# Matching side chains to a mixed surface: a nanobody against a cupin domain protein

The target was a cupin domain-containing protein from Alphaproteobacteria, and the sequence below may be one domain of it. The binder was a nanobody of 122 residues. Residues are numbered sequentially along each chain shown, not by an antibody numbering scheme.

Target sequence: MSKVNLAQKLALFDSHWDPKVIADYNGNDIMVVKFVGEFPFHKHEETDDFFLILEGEVILDQEGGHSITLGVGELCVIPRGIVHRPRAEHEAKVLLIEPHGIANSGDGNENMAAPKDWI

Starting binder sequence: QVQLQESGGGLVQAGGSLRLSCAVSGSNFRIIFNGWYRQAPGKQREFVASIWGLGVRDYRDSVKGRFTISRDNAKNTVYLQMNSLKPEDTAVYYCNAFVLLLDVSGTAKRYWGQGTQVTVSS

Backbone model:
Amino acid sequence: MSKVNLAQKLALFDSHWDPKVIADYNGNDIMVVKFVGEFPFHKHEETDDFFLILEGEVILDQEGGHSITLGVGELCVIPRGIVHRPRAEHEAKVLLIEPHGIANSGDGNENMAAPKDWI
Amino acid sequence: QVQLQESGGGLVQAGGSLRLSCAVSGSNFRIIFNGWYRQAPGKQREFVASIWGLGVRDYRDSVKGRFTISRDNAKNTVYLQMNSLKPEDTAVYYCNAFVLLLDVSGTAKRYWGQGTQVTVSS
């Protein structure tokens, strides 16, 4: 067993919208990521999205106009099939949890980015 | 600079098919996400389809089974194959690319094309 310090892991990278895997738990990746600006509206067919705010503020927009705002220590689970986008006016630090095996593409695409990097 | 160019729109009869293309050009970038969006007159722009990560594909419910997103990595081009078109699919279709700029400390930016008109006649 090994301890993970979130602040130390977050200090290892500066890129945004670029999740970094920090632990494996019951077939899930636990990741940290930095948000600033707006991710595009998107959905997931097979999995829910999990967002826990470590620093800053994140707004989650649902297509159609509904939005929620999350601050430090707050979390949200977005059900699969919901078209949504996260955004942050200032840099926010977020913990994500995502099941393994959902990212199987068959594409082999070097230019399709956001591969999961362990740190 | 990153640029997006859509093509392949046009007029088609209901039940017909079209294939939209979106070529992403430029230097020193890595694509995080490609998506297709559409906007009909008087309506909000809406999500249609996306491909991201290791090629995860997702679709708006109303187009699932009829539309297919795909990507040609050698050409940095994303496609939207639209089958069984309905008058309700009439809109301007916009390509989106969300990229990391490799020459700027991990900055991510969103780029839109100018749009391509798709008109489905009854």

The site was made of loops and posed a mixed chemical problem. Target residues Trp17, Phe39, Pro40 and Phe41 offered greasy, largely aromatic surface. Around them lay charge: target Lys43 beside Glu45, with Asp18, Glu38, Glu63 and Glu110 further out. A binder had to bury nonpolar groups against the first set while pairing charges with the second.

In the starting model, binder Phe33 (CDR1), Trp52 (CDR2) and Phe98 (CDR3) covered the greasy part. Binder Asp58 (CDR2) and the framework residues Arg60, Asp61 and Lys64 handled the charged part.

Every structure and every binding outcome here was computed by a structure prediction model; nothing was measured in the lab. Each step below was compared with the parent sequence, meaning the best design up to that point.

## Step 1: Ile32Glu/Asp58Glu

Predicted binding change for Ile32Glu/Asp58Glu: a decrease. The parent sequence was kept. Ile32, in CDR1, had made only light contact with target Trp17 and Phe39. Asp58, in CDR2, had packed against target Lys43 and His44, and its side chain had hydrogen-bonded to the backbone of Glu45. The model did not settle on a reliable placement for the variant, so its new contacts cannot be read. One possible reason is that Glu32 brought a negative charge towards aromatic surface, but the two substitutions were not separated.

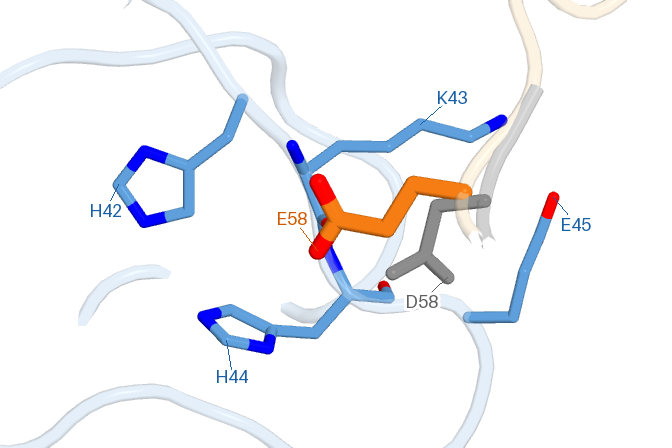
Asp58Glu laid onto the earlier design's pose, with the old side chain in gray, the new one in orange, and target residues His42, Lys43, His44 and Glu45 in blue. Here and below, any dashes link polar atoms that lie close in one sampled model; only those that persist from model to model count as bonds in the text.

## Step 2: Arg30Leu/Phe33Tyr

The Arg30Leu/Phe33Tyr variant was predicted to engage the target less strongly than the parent sequence did, and it was not carried forward. Both residues sit in CDR1. Arg30 had no steady contact with the target, whereas Phe33 packed on target Phe39, Pro40 and His42. No trustworthy pose emerged for the variant. Tyrosine keeps the ring but adds a polar hydroxyl, which may have been unwelcome against this mostly nonpolar patch.

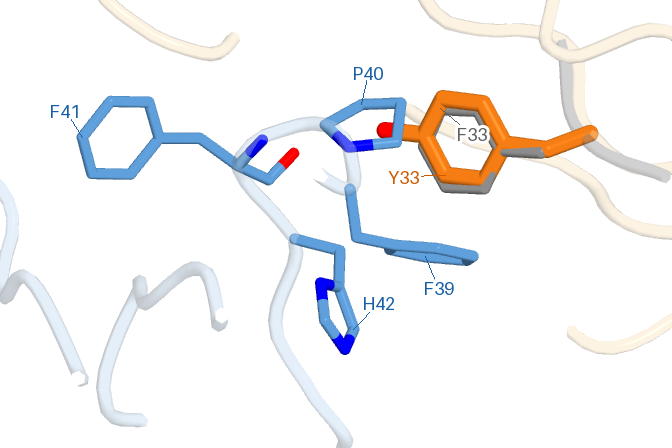
Phe33Tyr laid onto the earlier design's pose, with target residues Phe39, Pro40, Phe41 and His42.

## Step 3: Leu54Gly/Arg57Thr/Asp58Phe

Relative to the parent sequence, Leu54Gly/Arg57Thr/Asp58Phe seemed, in the model, to disfavor complex formation with the target. The parent sequence stood. All three positions are in CDR2. Leu54 had packed on target Ala103, Arg57 had lightly touched Ser105 and Asp107, and Asp58 had made the contacts described in step 1. The variant's own placement was uncertain. A plausible inference is that a large nonpolar phenylalanine suited the charged surroundings of target Lys43 and Glu45 poorly, though any of the three changes could have contributed.

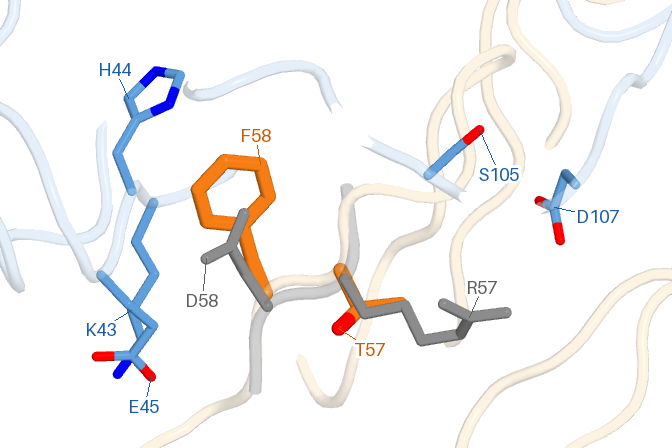
Arg57Thr and Asp58Phe laid onto the earlier design's pose, with target residues Lys43, His44, Glu45, Ser105 and Asp107.

## Step 4: Tyr59Asp

Tyr59Asp — computed call: about the same. The parent sequence was retained. Position 59, at the end of CDR2, contacted the target through its backbone, which hydrogen-bonded to target Lys43 both before and after the substitution. Because that contact did not depend on the side chain, it is reasonable that exchanging an aromatic residue for an acidic one changed little.

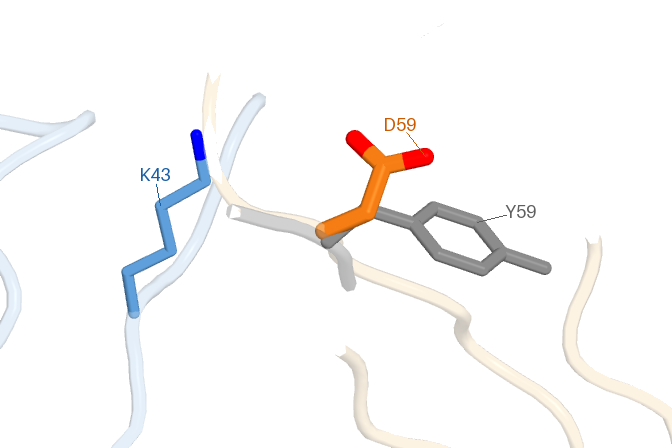
Tyr59Asp, with target residue Lys43.

## Step 5: Leu54Gly/Asp58Phe

What Leu54Gly/Asp58Phe produced, where the target was concerned, was weaker predicted binding, so the parent sequence remained in place. This was step 3 without the change at Arg57, which shows that Arg57Thr was not needed for the predicted loss. Once more the model gave no dependable pose. The mismatch between Phe58 and its charged neighbors remains a candidate cause, but the loss of Leu54 and its packing on target Ala103 was not tested separately.

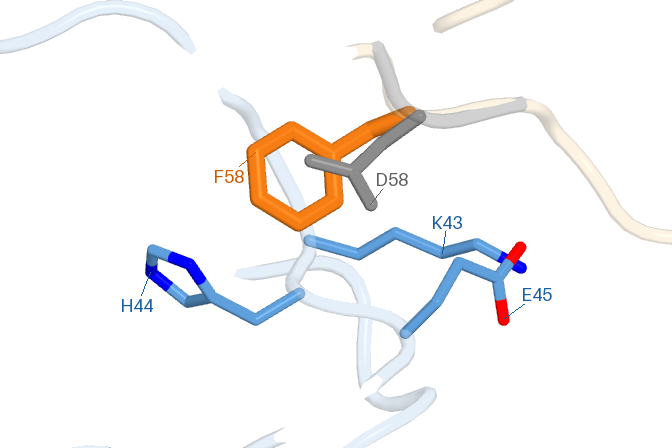
Asp58Phe laid onto the earlier design's pose, with target residues Lys43, His44 and Glu45.

## Step 6: Arg30Gln/Phe33Tyr

Predicted binding change for Arg30Gln/Phe33Tyr: a decrease, and the variant was set aside. Phe33Tyr now came with a polar residue at position 30 instead of the leucine of step 2, and the outcome pointed the same way. The complex was again modelled without confidence. The shared substitution makes the added hydroxyl at position 33 a reasonable suspect, but Arg30 was replaced both times, so the case is not closed.

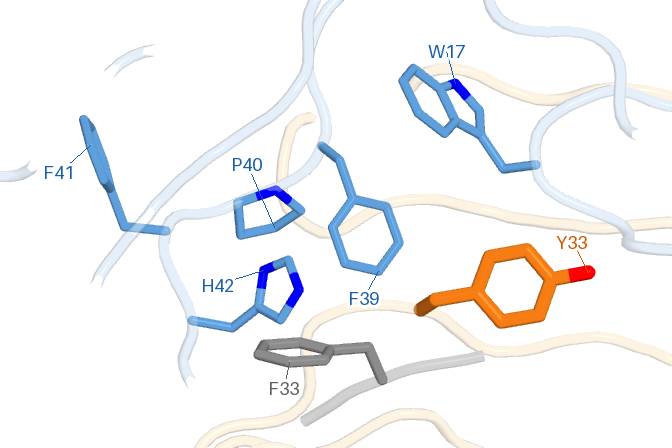
Phe33Tyr, with target residues Trp17, Phe39, Pro40, Phe41 and His42.

## Step 7: Leu100Arg/Asp103Gly

The Leu100Arg/Asp103Gly variant was predicted to engage the target far more strongly than the parent sequence did, and it became the new parent sequence. Both positions are in CDR3. Leu100 had only brushed target His16 and Asp18. Arg100 hydrogen-bonded through its side chain to the backbones of target His16 and Trp17, and packed on Asp18. Position 103 had no steady contact before or after. Elsewhere, Asp58 stopped packing on target His44. A positively charged, polar side chain plausibly suited the surface near Asp18 better than leucine, although the share owed to Asp103Gly is unknown.

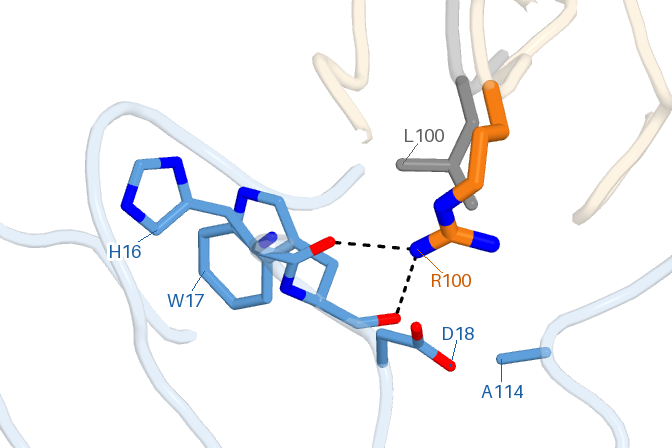
Leu100Arg, with target residues His16, Trp17, Asp18 and Ala114.

## Step 8: Leu54Asn

Relative to the parent sequence, Leu54Asn seemed, by prediction, to favor complex formation with the target, and it was carried forward. In this parent, Leu54 touched target Ser105 and Asn111 only lightly. Asn54 was no more firmly engaged, with slight contacts to Ala103, Asn104 and Ser105. In CDR1, Arg30 gained packing on target Ala113, and the backbone of Ile31 hydrogen-bonded to that of Asn111. A polar side chain may simply have been more at ease than leucine beside this polar stretch. As the only substitution made, Leu54Asn can be credited with the predicted gain.

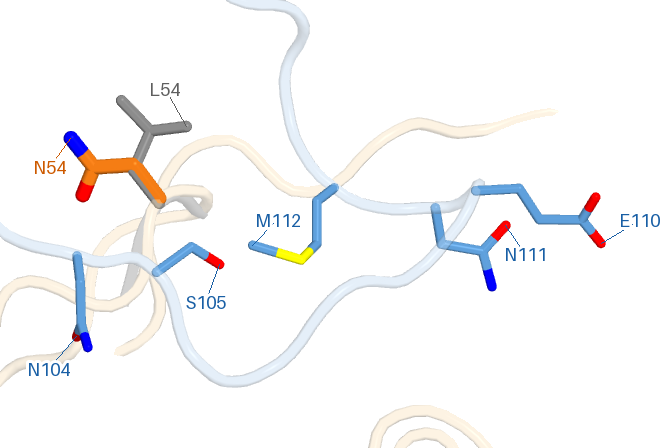
Leu54Asn, with target residues Asn104, Ser105, Glu110, Asn111 and Met112.

## Step 9: Gly53Ala/Gly106Ser

Gly53Ala/Gly106Ser — computed call: far worse. The parent sequence was kept. In CDR2, position 53 lightly touched target Met112 in both versions. In CDR3, Ser106 kept the backbone hydrogen bond to target His16 and added packing on Asp14 and a side-chain hydrogen bond to its backbone. Arg30 lost its packing on target Met112 and Ala113, and Ile31 lost its hydrogen bond to Asn111. These contacts do not convincingly explain so large a drop. They do show that an added hydrogen bond is no guarantee of a better prediction.

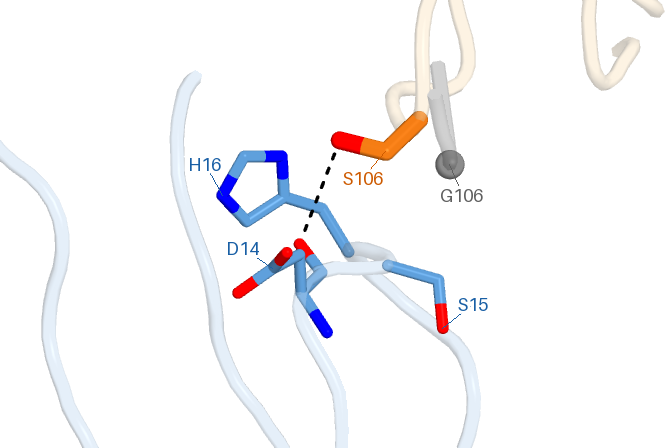
Gly106Ser, with target residues Asp14, Ser15 and His16.

## Step 10: Phe33Arg/Ile51Val

What Phe33Arg/Ile51Val produced, where the target was concerned, was far weaker predicted binding, and the parent sequence was unchanged. Phe33 still packed on target Phe39, Pro40 and His42, while Ile51, in CDR2, had no steady contact. The variant could not be placed with confidence. Putting a charged side chain where an aromatic ring had met greasy surface is a likely reason, though Ile51Val was never tested alone.

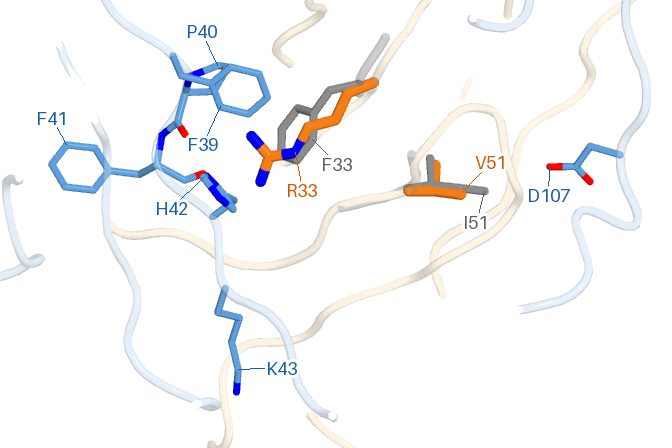
Phe33Arg and Ile51Val laid onto the earlier design's pose, with target residues Phe39, Pro40, Phe41, His42, Lys43 and Asp107.

## Step 11: Phe33Leu/Asp58Gly/Arg100His

Predicted binding change for Phe33Leu/Asp58Gly/Arg100His: roughly none, so the parent sequence stayed. Leu33 still packed on target Phe39 and Pro40 but lost His42. Gly58 only grazed Lys43 and Glu45, and His100 only grazed His16 and Asp18, giving up Arg100's hydrogen bonds. The CDR1 contacts with target Met112, Ala113 and Asn111 also went. In return, Arg30 formed a salt bridge with target Asp18, and the backbone of Tyr59 hydrogen-bonded to Glu45. The new contacts may have offset the losses; leucine at least kept position 33 nonpolar.

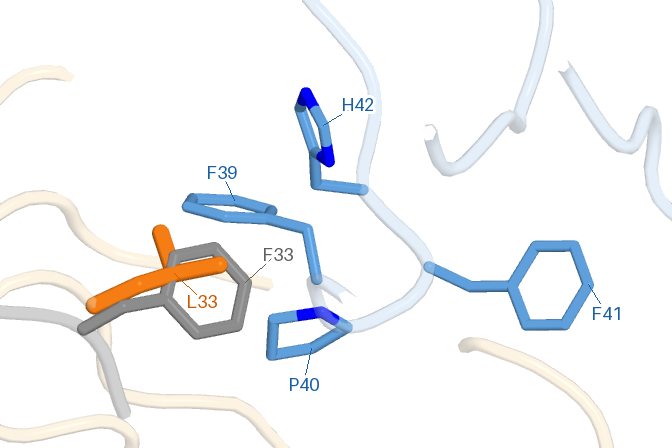
Phe33Leu, with target residues Phe39, Pro40, Phe41 and His42.

## Step 12: Phe29Ile/Tyr59His/Arg110Lys

The Phe29Ile/Tyr59His/Arg110Lys variant was predicted to engage the target more strongly than the parent sequence did, and it became the new parent sequence. Phe29, in CDR1, lost a light touch on target Asn111. His59 kept the backbone hydrogen bond to Lys43. In CDR3, Lys110 kept the salt bridge with target Glu38, the packing on Pro40 and the unfavorable proximity to Arg85, as expected when positive charge is preserved. Binder Asn96 gained packing on Pro40, while the CDR1 contacts with target Met112, Ala113 and Asn111 disappeared. The contacts do not reveal which substitution helped.

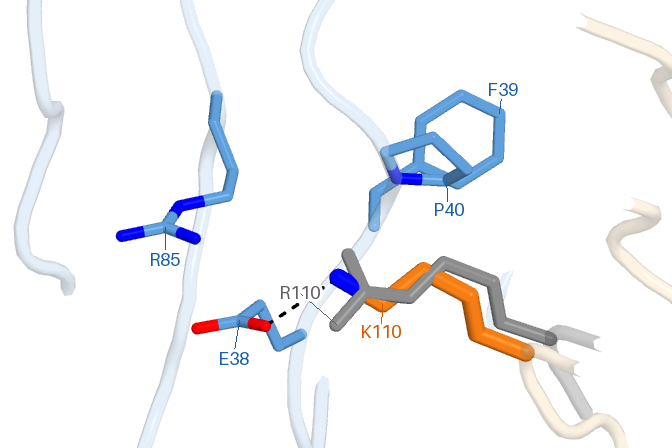
Arg110Lys, with target residues Glu38, Phe39, Pro40 and Arg85.

## Step 13: Phe33Ile/Phe98Ile/Gly106Leu

Relative to the parent sequence, Phe33Ile/Phe98Ile/Gly106Leu seemed, in the model, to strongly disfavor complex formation with the target. It was not adopted. Phe33 had packed on target Phe39, Pro40 and His42; Phe98, in CDR3, on Trp17, Phe39 and Pro40; and Gly106 had shared a backbone hydrogen bond with His16. No pose could be relied on afterwards. Removing two aromatic rings from an aromatic patch at once is a plausible cause, with Gly106Leu an unresolved third factor.

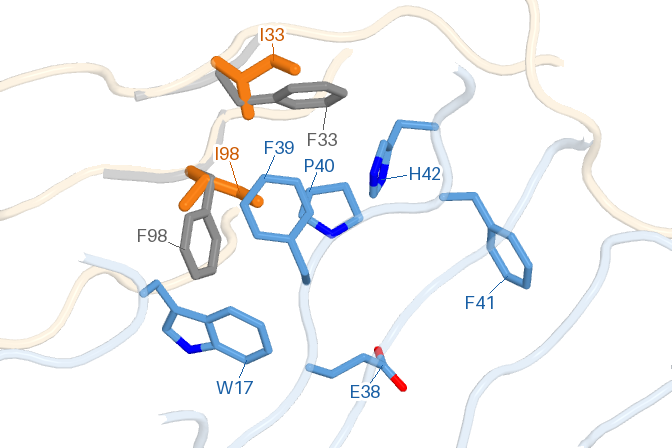
Phe33Ile and Phe98Ile laid onto the earlier design's pose, with target residues Trp17, Glu38, Phe39, Pro40, Phe41 and His42.

## Step 14: Ile32Leu/Gly53Arg

Ile32Leu/Gly53Arg — computed call: far worse. The parent sequence stood. Neither Ile32 in CDR1 nor Gly53 in CDR2 had a steady contact with the target, and the variant's pose was unreliable. The contacts therefore offer no explanation, and the result cannot be assigned to either position.

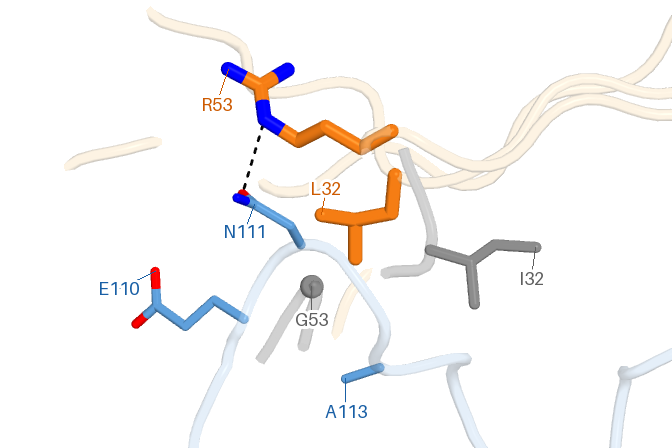
Ile32Leu and Gly53Arg, with target residues Glu110, Asn111 and Ala113.

## Step 15: Gly53Arg/Lys110Gly

What Gly53Arg/Lys110Gly produced, where the target was concerned, was tighter predicted binding, and the variant became the new parent sequence. Arg53 lightly touched target Glu110. Gly110 gave up the salt bridge with target Glu38 and the packing on Pro40, but also removed a positive charge from near Arg85. The backbone of Gly106 hydrogen-bonded to target His16, while Asp58 now lay close to the like-charged Glu45. Placing positive charge near Glu110 instead of Arg85 may have helped, but the two substitutions came together. Since Gly53Arg was also present in step 14, its effect evidently depended on its companions.

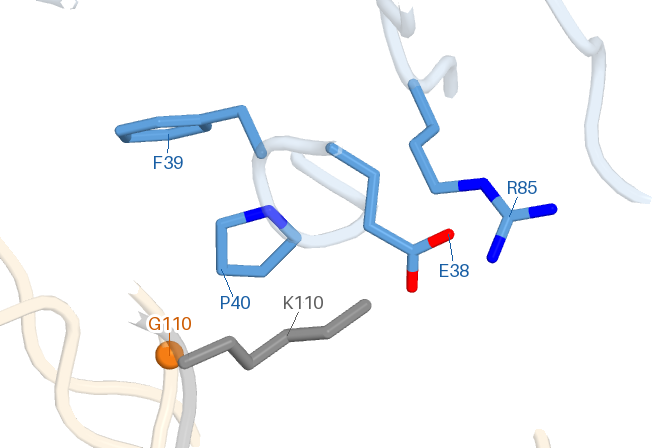
Lys110Gly, with target residues Glu38, Phe39, Pro40 and Arg85.

## Step 16: Gly55Thr/Asn96Ser

Predicted binding change for Gly55Thr/Asn96Ser: a decrease, leaving the parent sequence in place. In CDR2, position 55 exchanged light touches on target Ser105 and Glu110 for light touches on Asn104 and Gly106. In CDR3, the packing of Asn96 on target Pro40 shrank to a slight contact with Ser96. Trp52, itself unchanged, lost its packing on target Phe39 and His42. That loss of aromatic contact is the likeliest reason, although either substitution might have triggered it.

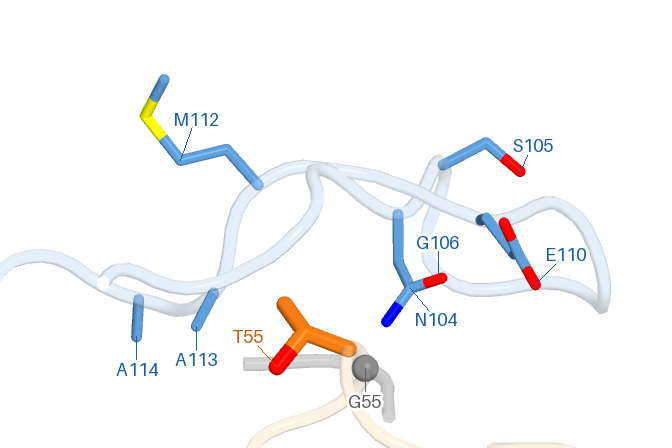
Gly55Thr, with target residues Asn104, Ser105, Gly106, Glu110, Met112, Ala113 and Ala114.

## Step 17: Asn54Tyr/Val56Trp

The Asn54Tyr/Val56Trp variant was predicted to engage the target about as strongly as the parent sequence did, and it was not carried forward. Both CDR2 residues had made only light contacts. Tyr54 packed on target Ala113, Ala114 and Pro115, and Trp56 on Glu46, Ile102, Asn109 and Met112. The backbone of Arg57 also hydrogen-bonded to Asn109. Asp58, however, moved from near one like charge, Glu45, to near another, Asp107. The contacts do not explain why so much added packing brought no predicted gain.

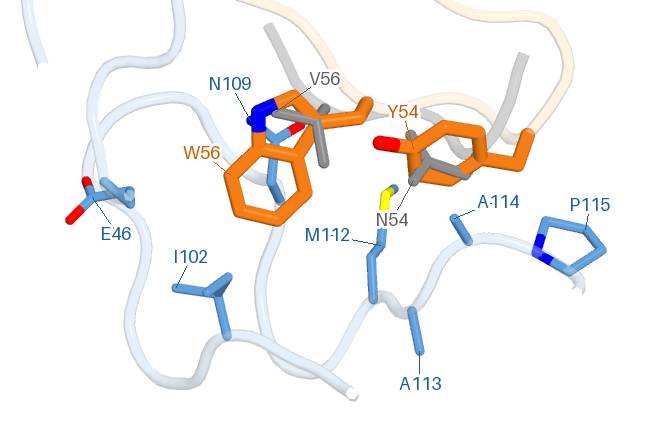
Asn54Tyr and Val56Trp, with target residues Glu46, Ile102, Asn109, Met112, Ala113, Ala114 and Pro115.

## Step 18: Arg57Leu

Relative to the parent sequence, Arg57Leu seemed, by prediction, to leave complex formation with the target essentially unaffected, and the parent sequence was kept. Arg57, in CDR2, had packed on target Gly106; Leu57 only lightly touched Asn104. Arg57 had formed no salt bridge there, so losing its charge may have cost little.

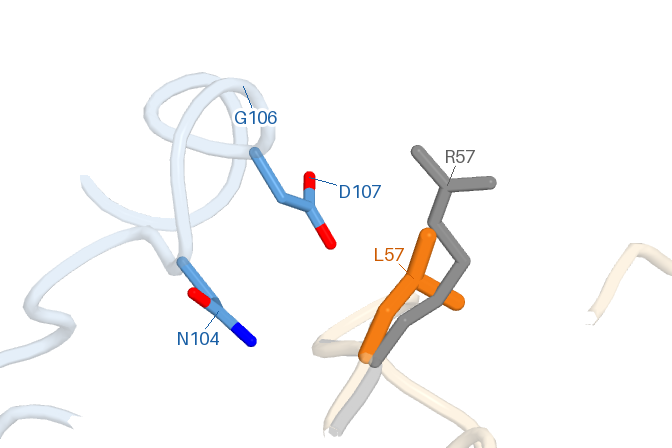
Arg57Leu, with target residues Asn104, Gly106 and Asp107.

## The resulting design

The best design was the parent sequence set at step 15. Relative to the start it carried Phe29Ile, Gly53Arg, Leu54Asn, Tyr59His, Leu100Arg, Asp103Gly and Arg110Gly. It was predicted to bind far better than the starting design, with a confidently modelled interface.

Final binder sequence: QVQLQESGGGLVQAGGSLRLSCAVSGSNIRIIFNGWYRQAPGKQREFVASIWRNGVRDHRDSVKGRFTISRDNAKNTVYLQMNSLKPEDTAVYYCNAFVRLLGVSGTAKGYWGQGTQVTVSS

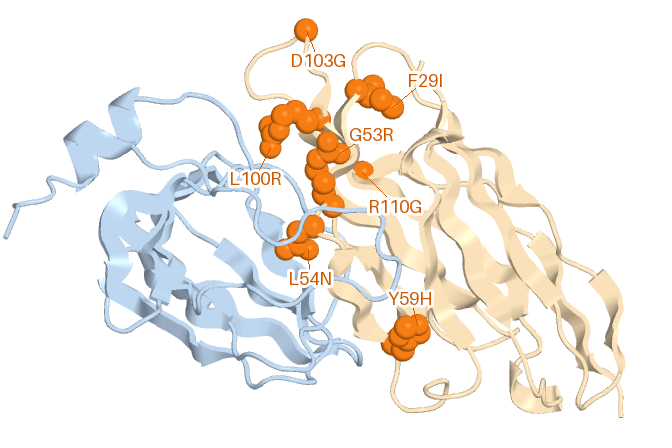
The whole final complex, with the target in pale blue, the binder in pale orange, and the side chains that differ from the start as orange spheres.

## What this target wants from a binder

The predictions favor a nonpolar core facing target Trp17, Phe39, Pro40 and His42, supplied by binder Phe33, Trp52 and Phe98. At position 33, phenylalanine is the safest choice: leucine was tolerated in one combination, while tyrosine, arginine and isoleucine all appeared in variants predicted to be worse. Trp52 was never replaced, but a predicted loss accompanied its reduced packing. Phe98 was changed only alongside other residues, so its own importance is likely, not proven.

Around that core, the predictions favor polar and charged side chains. Arginine at position 100 suits the surface by target His16, Trp17 and Asp18, though its gain came with Asp103Gly, and histidine was tolerated in a combination. Aspartate at 58 suits target Lys43 and the backbone of Glu45. Phenylalanine there is best avoided, and glutamate looked unpromising, but glycine was tolerated in company. Asparagine at 54 has the clearest support, having been tested alone against leucine. The framework contacts of Arg60 with target Glu63, Asp61 with Lys43, and Lys64 with Glu45 persisted in the final model, and they are sensible to preserve even though they were never tested.

Some positions are permissive. Position 59 works through its backbone and accepted aspartate alone, and histidine in a combination. Position 57 accepted leucine. At position 110, giving up a salt bridge was compatible with a predicted gain, so a charge pair should be judged with its neighbors, here the like-charged target Arg85. Caution is warranted at Gly106, where both variants that changed it were predicted to be far worse, though never in isolation.

The broadest lesson is that counting contacts is not enough. Extra packing at 54 and 56 brought no predicted gain, and an extra hydrogen bond at 106 accompanied a large predicted loss. The predictions favor matching chemistry to each patch over simply filling space.